# Fitting an antibody to a YkgJ family cysteine cluster protein

A surface that mixes charged and nonpolar groups poses a chemical problem: covering it displaces water from both, and the two respond very differently. The site considered here, on a bacterial YkgJ family cysteine cluster protein, spreads such a mixture across helices, strands and loops. The binder is an antibody Fv with a heavy chain (HC) and a light chain (LC).

Target sequence: MKHTLCHRSELDDTRTWHRFHKGMCDECHACCCTMPVEVWLPDLIRMGLVDEFEAEGPAKQIAKRLTQARVVDQFNHASGVFILARRANGDCIYLTRDTRRCSIYEQRPQTCRNHPQKGPRPGFCAFRSKRTDTSPAED

Starting design: VH: QVQLQQWGAGLLKPSETLSLTCAVYGGSFSGYYWSWIRQPPGKGLEWIGEINHSGNTNYNPSLKSRVTMSVDTSKNQFSLKVSSVTAADTAVYFCARLGLYDQIFDVWGKGTTVTVSS VL: QSVLTQPPSASGTPGQRVSISCSGSSSISRAGFVWWYQQLPGTAPKLLIFDNNKKPSGVPDRFSGSKSGTSASLAISGLRSEDEADYYCAALDVSIVSWVFGTGTKVTVL

Computed backbone of the complex, before any changes:
């Protein structure tokens, strides 16, 4: 189990979050990519994970297939929302391991596009500077 | 440090069942998918299927009707059976470990040559 | 049936750059990843590139990978005689939940 600068206690306490401004993410450790990512069917089509014909079929079969493929962790039948898979250390599967940048930025889910305008504390994000002189090495 | 040791019968007649076993030494069985991959003489790699410690499987659709994999977690072993073999099943068969975190085939067995006589 | 198509062969003289393509729209999604494996004669494959363009420790800098849409490429710059091997791309075809290896490319150093 790897530990990063993205502490659960701080992610769960939005009072510790920083006011968002444009360009901030260039210097960020991307802690928002360790939070659950809600994904809708149109996102899955844009990402190339579901074709439009399959999208007309049963959502349960889509959820089963994507879970078996380790792309999705959960599906909520009542809302129609999927939760994107995360690695064992809590990172989104699309977060690059060395640079911590989104490998699918142009196709990313709408949830990721809307953050932090929408979310637990609108206008604020769990910013964590990449530039820390004493950051512990990951296990 | 993790090593895979594989064994099984190497010479079969058509219609017989191929049976191979792979044992895992020096590492955890859980937290991975365990795969069989084959390579016919002079040809490329073909993924056969995978199994995890809970017995969940995914199989190559082209082989699914003839393939069964099983796991024995008490022995840290997993096995492959391919029914109704033909000359087309002649290949070197590798077992391999797939990491769930990195999705890399990072540890491979040395291979078992299986020949199906005509 | 999923197929990742590679050229069957590629060749170059020492010092040249060789590129190997890997394509298969049903096997490589826009949000998918591609891996590359090197296989020396008589041995099991060895990881060369993961996550489209990342190298594990010990892989020389002359190897590089890239992905654009549903196509991927492996490049060997500064070709050396020890690079003579078979090279396979791989991807998880999410539509059928099956790993797919490319058709393979034999690299020959002239």
């Amino acid at each position: 189990m790897k530990h990063t600068l993205c502490h659960r206690s701080e992610l769960d306490d939005t009072r510790t979050w920083h006011r968002f401004h444009k360009g901030m993410c260039d210097e960020c450790h991307a802690c928002c990519c360790t939070m659950p990512v809600e994904v809708w069917l149109p996102d899955l089509i844009r990402m190339g994970l579901v074709d439009e014909f399959e999208a007309e079929g049963p959502a349960k079969q889509i959820a089963k297939r994507l879970t078996q493929a380790r792309v999705v962790d959960q599906f909520n039948h009542a809302s129609g929302v999927f939760i994107l898979a995360r690695r064992a250390n809590g990172d989104c599967i699309y977060l690059t391991r060395d640079t911590r940048r989104c490998s699918i930025y142009e196709q990313r889910p709408q949830t990721c596009r809307n953050h932090p305008q929408k979310g637990p504390r609108p206008g604020f994000c769990a910013f964590r500077s990449k530039r820390t002189d004493t950051s512990p090495a990951e296990d | 440090q993790v090593q895979l040791q594989q064994w099984g019968a190497g010479l079969l007649k058509p219609s017989e069942t191929l049976s191979l076993t792979c044992a895992v030494y020096g590492g955890s069985f859980s937290g991975y998918y365990w795969s069989w991959i084959r390579q016919p003489p002079g040809k490329g790699l073909e993924w056969i299927g995978e199994i995890n410690h809970s017995g969940n499987t995914n199989y190559n659709p082209s082989l699914k009707s003839r393939v069964t994999m099983s796991v024995d977690t008490s022995k840290n072993q997993f096995s492959l059976k391919v029914s109704s073999v033909t000359a087309a099943d002649t290949a070197v068969y590798f077992c391999a470990r797939l990491g769930l975190y990195d999705q890399i085939f990072d540890v491979w067995g040395k291979g078992t040559t299986v020949t199906v006589s005509s | 049936q999923s197929v990742l198509t590679q050229p069957p062969s590629a060749s170059g003289t020492p010092g040249q750059r060789v590129s190997i393509s890997c394509s298969g729209s049903s096997s490589i999604s826009r949000a998918g990843f591609v891996w590359w494996y090197q296989q020396l004669p008589g041995t099991a494959p060895k990881l060369l590139i993961f996550d489209n363009n990342k190298k594990p420790s010990g892989v020389p800098d002359r190897f590089s990978g890239s992905k654009s849409g549903t196509s991927a490429s492996l490049a060997i710059s500064g070709l050396r005689s020890e690079d003579e091997a078979d090279y396979y791309c791989a991807a998880l075809d999410v539509s059928i939940v099956s790993w797919v290896f490319g058709t393979g490319t034999k690299v020959t150093v002239l």

All structures and outcomes here are computed, and none has been confirmed by experiment. Binder residues carry the prefix HC or LC, and numbering runs sequentially along each chain rather than by an antibody scheme. Each design makes one change to the running best.

At the start, HC Y33 and HC E50 meet target R70, while HC Y101 lies against target R87 and R97. CDR-L1 covers target M47 and Y94, CDR-L2 pairs with target R97 and D98, and CDR-L3 rests on the target helix bearing R65, Q68 and A69.

## CDR-L1 and the heavy-chain margins

LC R30Q is predicted to make the antibody bind far worse. The CDR-L1 arginine only grazes target R46 and M47, yet with glutamine the antibody cannot be placed reliably on the target. Such faint contacts do not explain the loss.

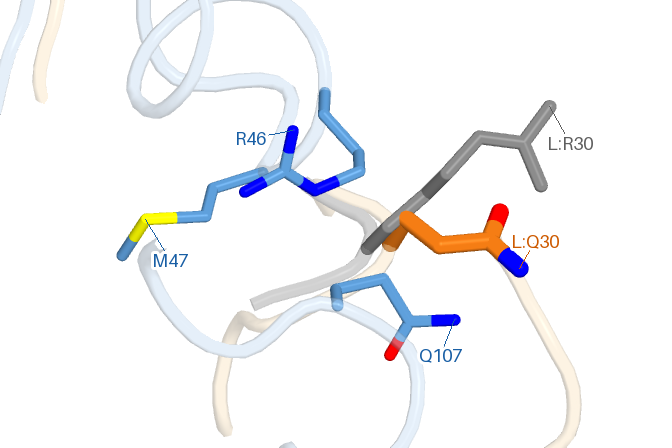
LC R30Q overlaid on the earlier pose, with the old side chain gray, the new one orange, and target R46, M47 and Q107 blue. Only one of the repeated predictions is pictured each time, with dashes for its possible hydrogen bonds; a bond that most other predictions lack is treated as absent in the text.

HC L98V gives a binder expected to be far looser than the running best. This CDR-H3 leucine makes only glancing contact with target R70, but the valine design has no dependable docking position. A shorter, β-branched side chain may support the loop differently.

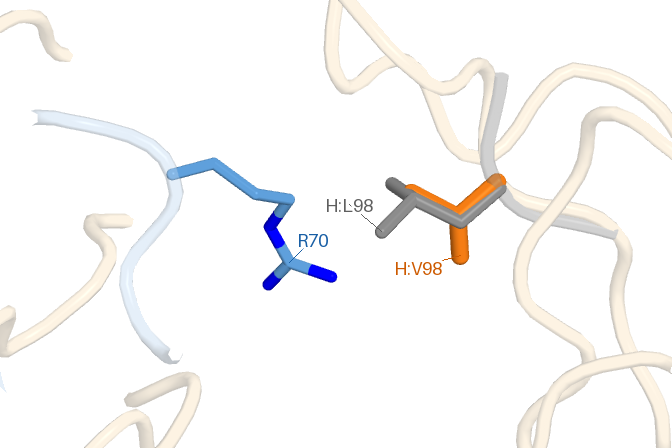
HC L98V overlaid on the earlier pose beside target R70.

Carrying LC A31G, the binder forms a much weaker modelled interaction. Alanine nestles against target M47 and Y94, and its backbone hydrogen-bonds to that of M47. With glycine, no clear binding mode emerges. Removing the methyl group plausibly costs packing and loosens the bonded backbone.

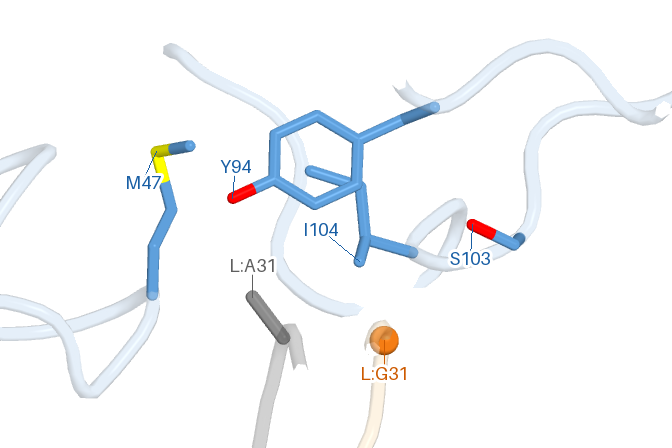
LC A31G with target M47, Y94, S103 and I104.

If LC R30M is made, the running best remains by far the better predicted binder. Methionine keeps much of arginine's length beside target R46 and M47, but the complex is again poorly defined. A long, flexible side chain alone appears insufficient.

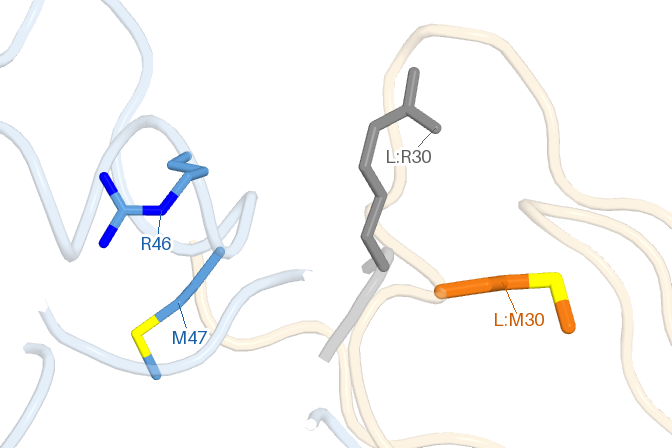
LC R30M overlaid on the earlier pose near target R46 and M47.

With LC A31Y, the computed interaction suffers badly. Alanine's fit against target M47 and Y94 gives way to an uncertain placement. Since glycine also fares poorly, the likely reading is that this space suits a methyl group and cannot admit a ring.

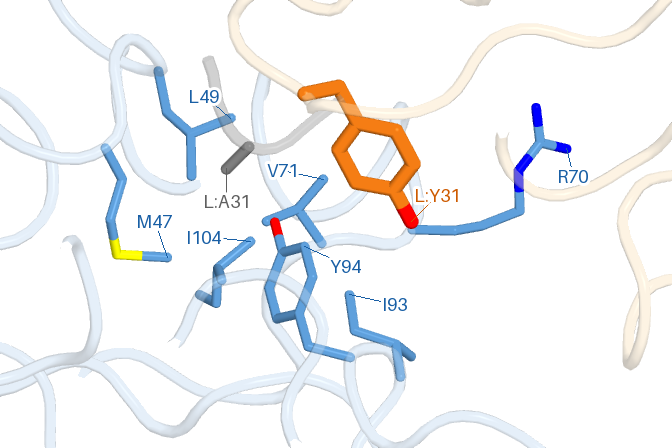
LC A31Y overlaid on the earlier pose among target M47, L49, V71, I93 and Y94.

HC N58Q is predicted to be much looser than the running best. The CDR-H2 asparagine just brushes target Q68, yet adding a methylene leaves no trustworthy arrangement of the complex. The contacts offer no clear reason.

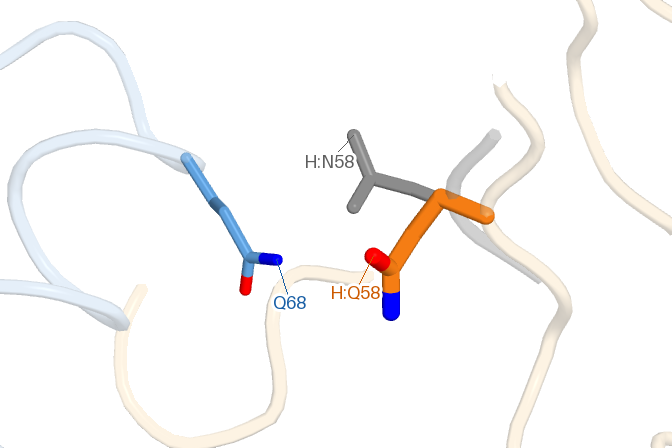
HC N58Q beside target Q68.

LC R30V makes predicted binding far worse, and the antibody again lacks a settled position. Polar, flexible and branched replacements all remove arginine's guanidinium group. Given its slight contact with target R46 and M47, that group may matter within the antibody itself. The starting design remains the running best.

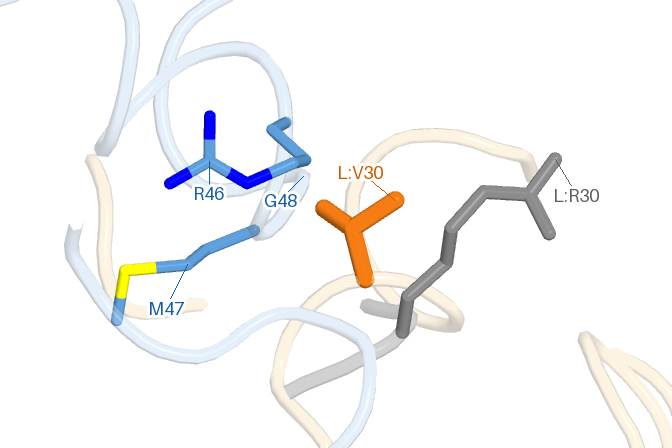
LC R30V overlaid on the earlier pose near target R46, M47 and G48.

## CDR-L2 and the charged target loops

LC D51E gives a binder expected to be tighter than the running best, and the change is carried forward. Aspartate forms a salt bridge with target R97, whereas glutamate pairs with target R87. HC D102 also gains salt bridges to both arginines, and HC L100 settles against target R70. The charge is unchanged, so the longer reach probably allows a better arrangement of acids around these basic residues.

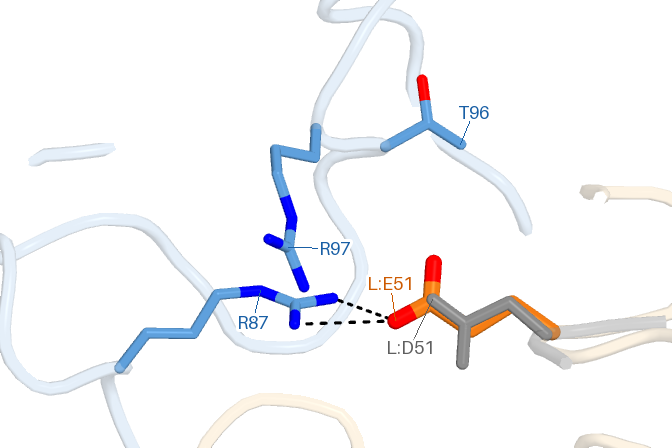
LC D51E with target R87, T96 and R97.

Carrying LC K54N, the binder forms a stronger predicted interaction and becomes the running best. Lysine lies against target T96 and D98 and forms a salt bridge with the latter, while asparagine merely skims target R97. However, LC E51 now reaches R97, and the LC A31 backbone hydrogen-bonds to target Y94. HC L100 loses its packing with target R70, and HC Y101 loses contacts with target N89 and R97. Removing a positive charge near R97 may be worth more than the sacrificed salt bridge.

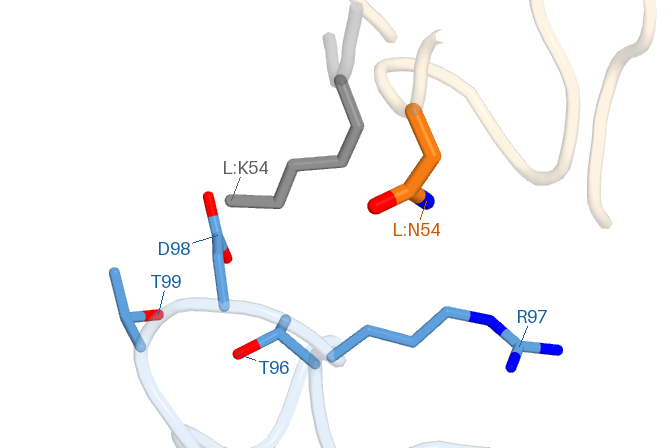
LC K54N with target T96, R97, D98 and T99.

## CDR-H3 and CDR-L3

If HC Q103P is made, the running best is roughly matched in predicted binding, and the change is not kept. Glutamine hydrogen-bonds to target R70 and lies against it, whereas proline has no lasting target contact. A salt bridge between HC D102 and target R97, which comes and goes among these designs, appears here and may offset the loss.

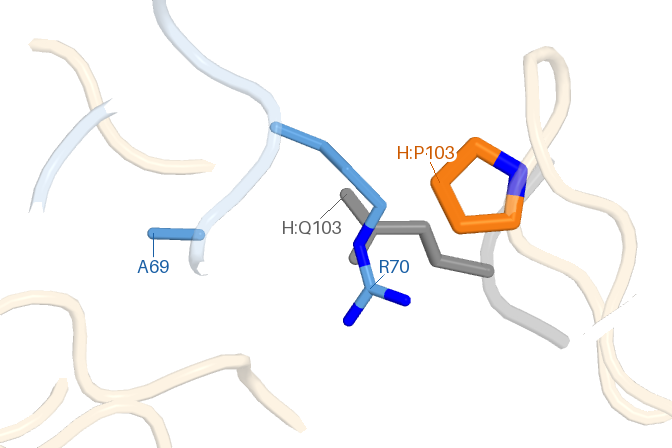
HC Q103P beside target A69 and R70.

With HC I104D, the modelled interaction benefits, and this design becomes the running best. Isoleucine makes no consistent target contact, but aspartate forms a salt bridge with target R97. The HC L100 backbone now hydrogen-bonds to target R70, while HC Y101 leans on R70 and hydrogen-bonds to target D73. HC Y101 leaves target A88, and the bond from LC A31 to target Y94 disappears. The added acid plausibly anchors CDR-H3 by complementing the arginine's charge.

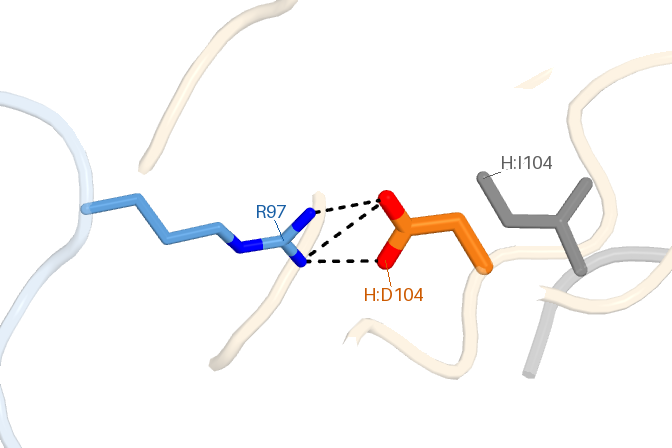
HC I104D beside target R97.

LC V97F is predicted to be far looser than the running best. Valine in CDR-L3 fits against target R65, Q68 and A69, and phenylalanine retains only Q68 and A69. HC Y101 also shifts onto target A88, giving up target R70, D73 and A85. The ring may be too bulky for this helix face, disturbing how the whole antibody sits.

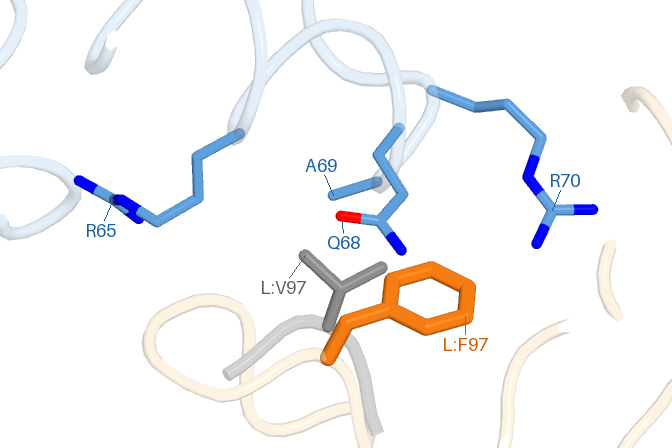
LC V97F with target R65, Q68, A69 and R70.

HC Q103Y is expected to make the antibody bind worse. In the running best, glutamine hydrogen-bonds to target R70 and the backbone of target A69, whereas tyrosine only brushes target R86 and I93. New hydrogen bonds link HC N58 to target Q68 and HC Y101 to target R87, but HC L100 loses its bond to R70, and HC Y101 releases target R70 and D73. Proline is tolerated here, albeit before HC I104D, so tyrosine's bulk may matter more than the missing amide.

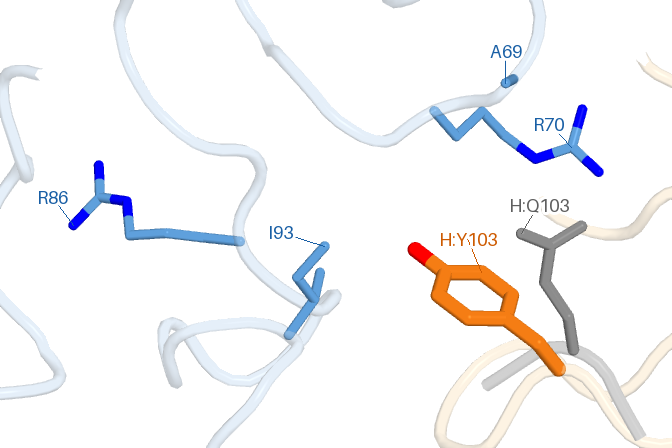
HC Q103Y with target A69, R70, R86 and I93.

HC D104T gives a binder computed to be looser than the running best. Neutral threonine loses the salt bridge to target R97 and finds no stable partner. HC Y101 trades target R70 and D73 for target N89 and R97, and HC L100 loses its backbone bond to R70. Both threonine and isoleucine trail aspartate, suggesting that this position needs charge as well as polarity.

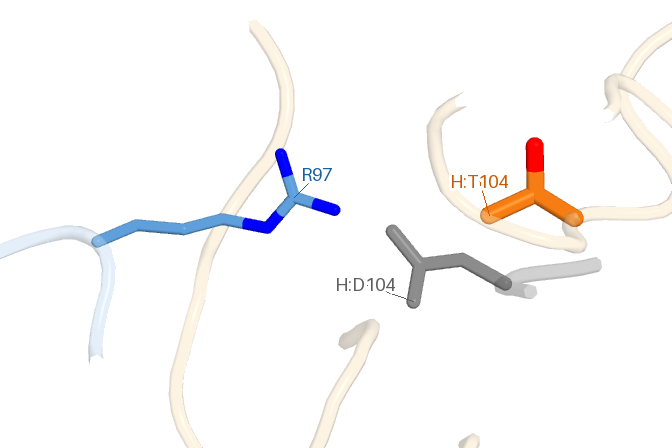
HC D104T beside target R97.

Carrying LC S95K, the binder forms a predicted interaction that about matches the running best, so serine stays. Serine scarcely reaches target R65, and lysine only grazes target G48, D51 and R65. This CDR-L3 position probably lies at the rim, where either side chain can remain hydrated.

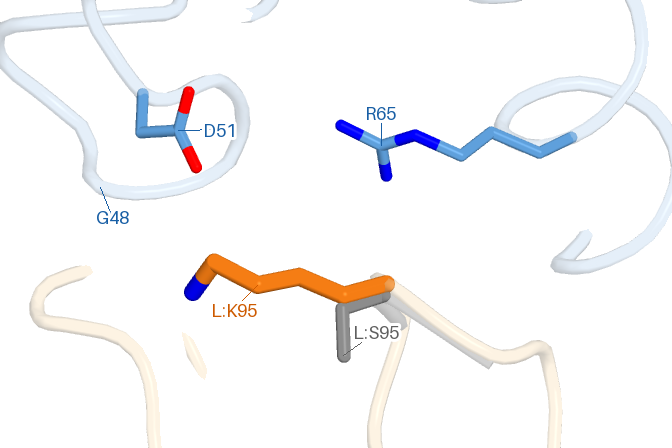
LC S95K with target G48, D51 and R65.

## The assembled interface

The best design combines HC I104D with LC D51E/K54N and is predicted to bind far better than the start, with a confidently modelled interface.

Final design: VH: QVQLQQWGAGLLKPSETLSLTCAVYGGSFSGYYWSWIRQPPGKGLEWIGEINHSGNTNYNPSLKSRVTMSVDTSKNQFSLKVSSVTAADTAVYFCARLGLYDQDFDVWGKGTTVTVSS VL: QSVLTQPPSASGTPGQRVSISCSGSSSISRAGFVWWYQQLPGTAPKLLIFENNNKPSGVPDRFSGSKSGTSASLAISGLRSEDEADYYCAALDVSIVSWVFGTGTKVTVL

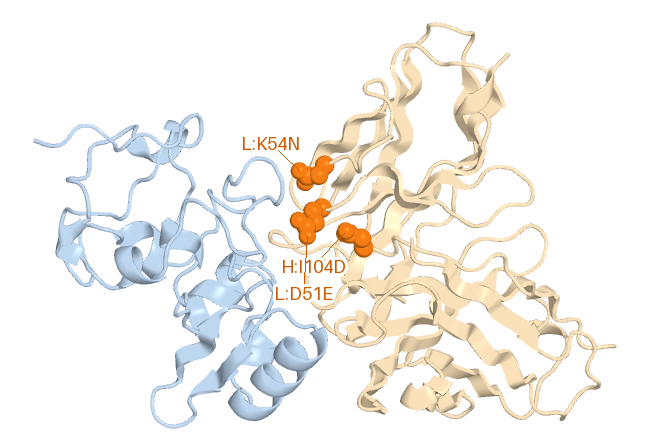
The whole final complex, with the target pale blue, the binder pale orange, and the side chains of HC I104D and LC D51E/K54N as orange spheres.

The predictions favor acidic side chains facing target R87 and R97: glutamate at LC 51 and aspartates at HC 102 and HC 104, with neutral asparagine preferred to lysine at LC 54. Target R70 is held by a salt bridge from HC E50, packing from HC Y33, L100 and Y101, and hydrogen bonds from HC Q103 and the HC L100 backbone.

Against the target helices, the predictions favor compact nonpolar residues: alanine at LC 31 beside target M47, and valine at LC 97 beside target A69, where LC L92 and V94 also rest. They favor keeping LC R30, HC N58 and HC L98 despite their sparse contacts. The changes to avoid are aromatic rings at LC 31, LC 97 or HC 103, glycine at LC 31, and loss of the negative charge at HC 104.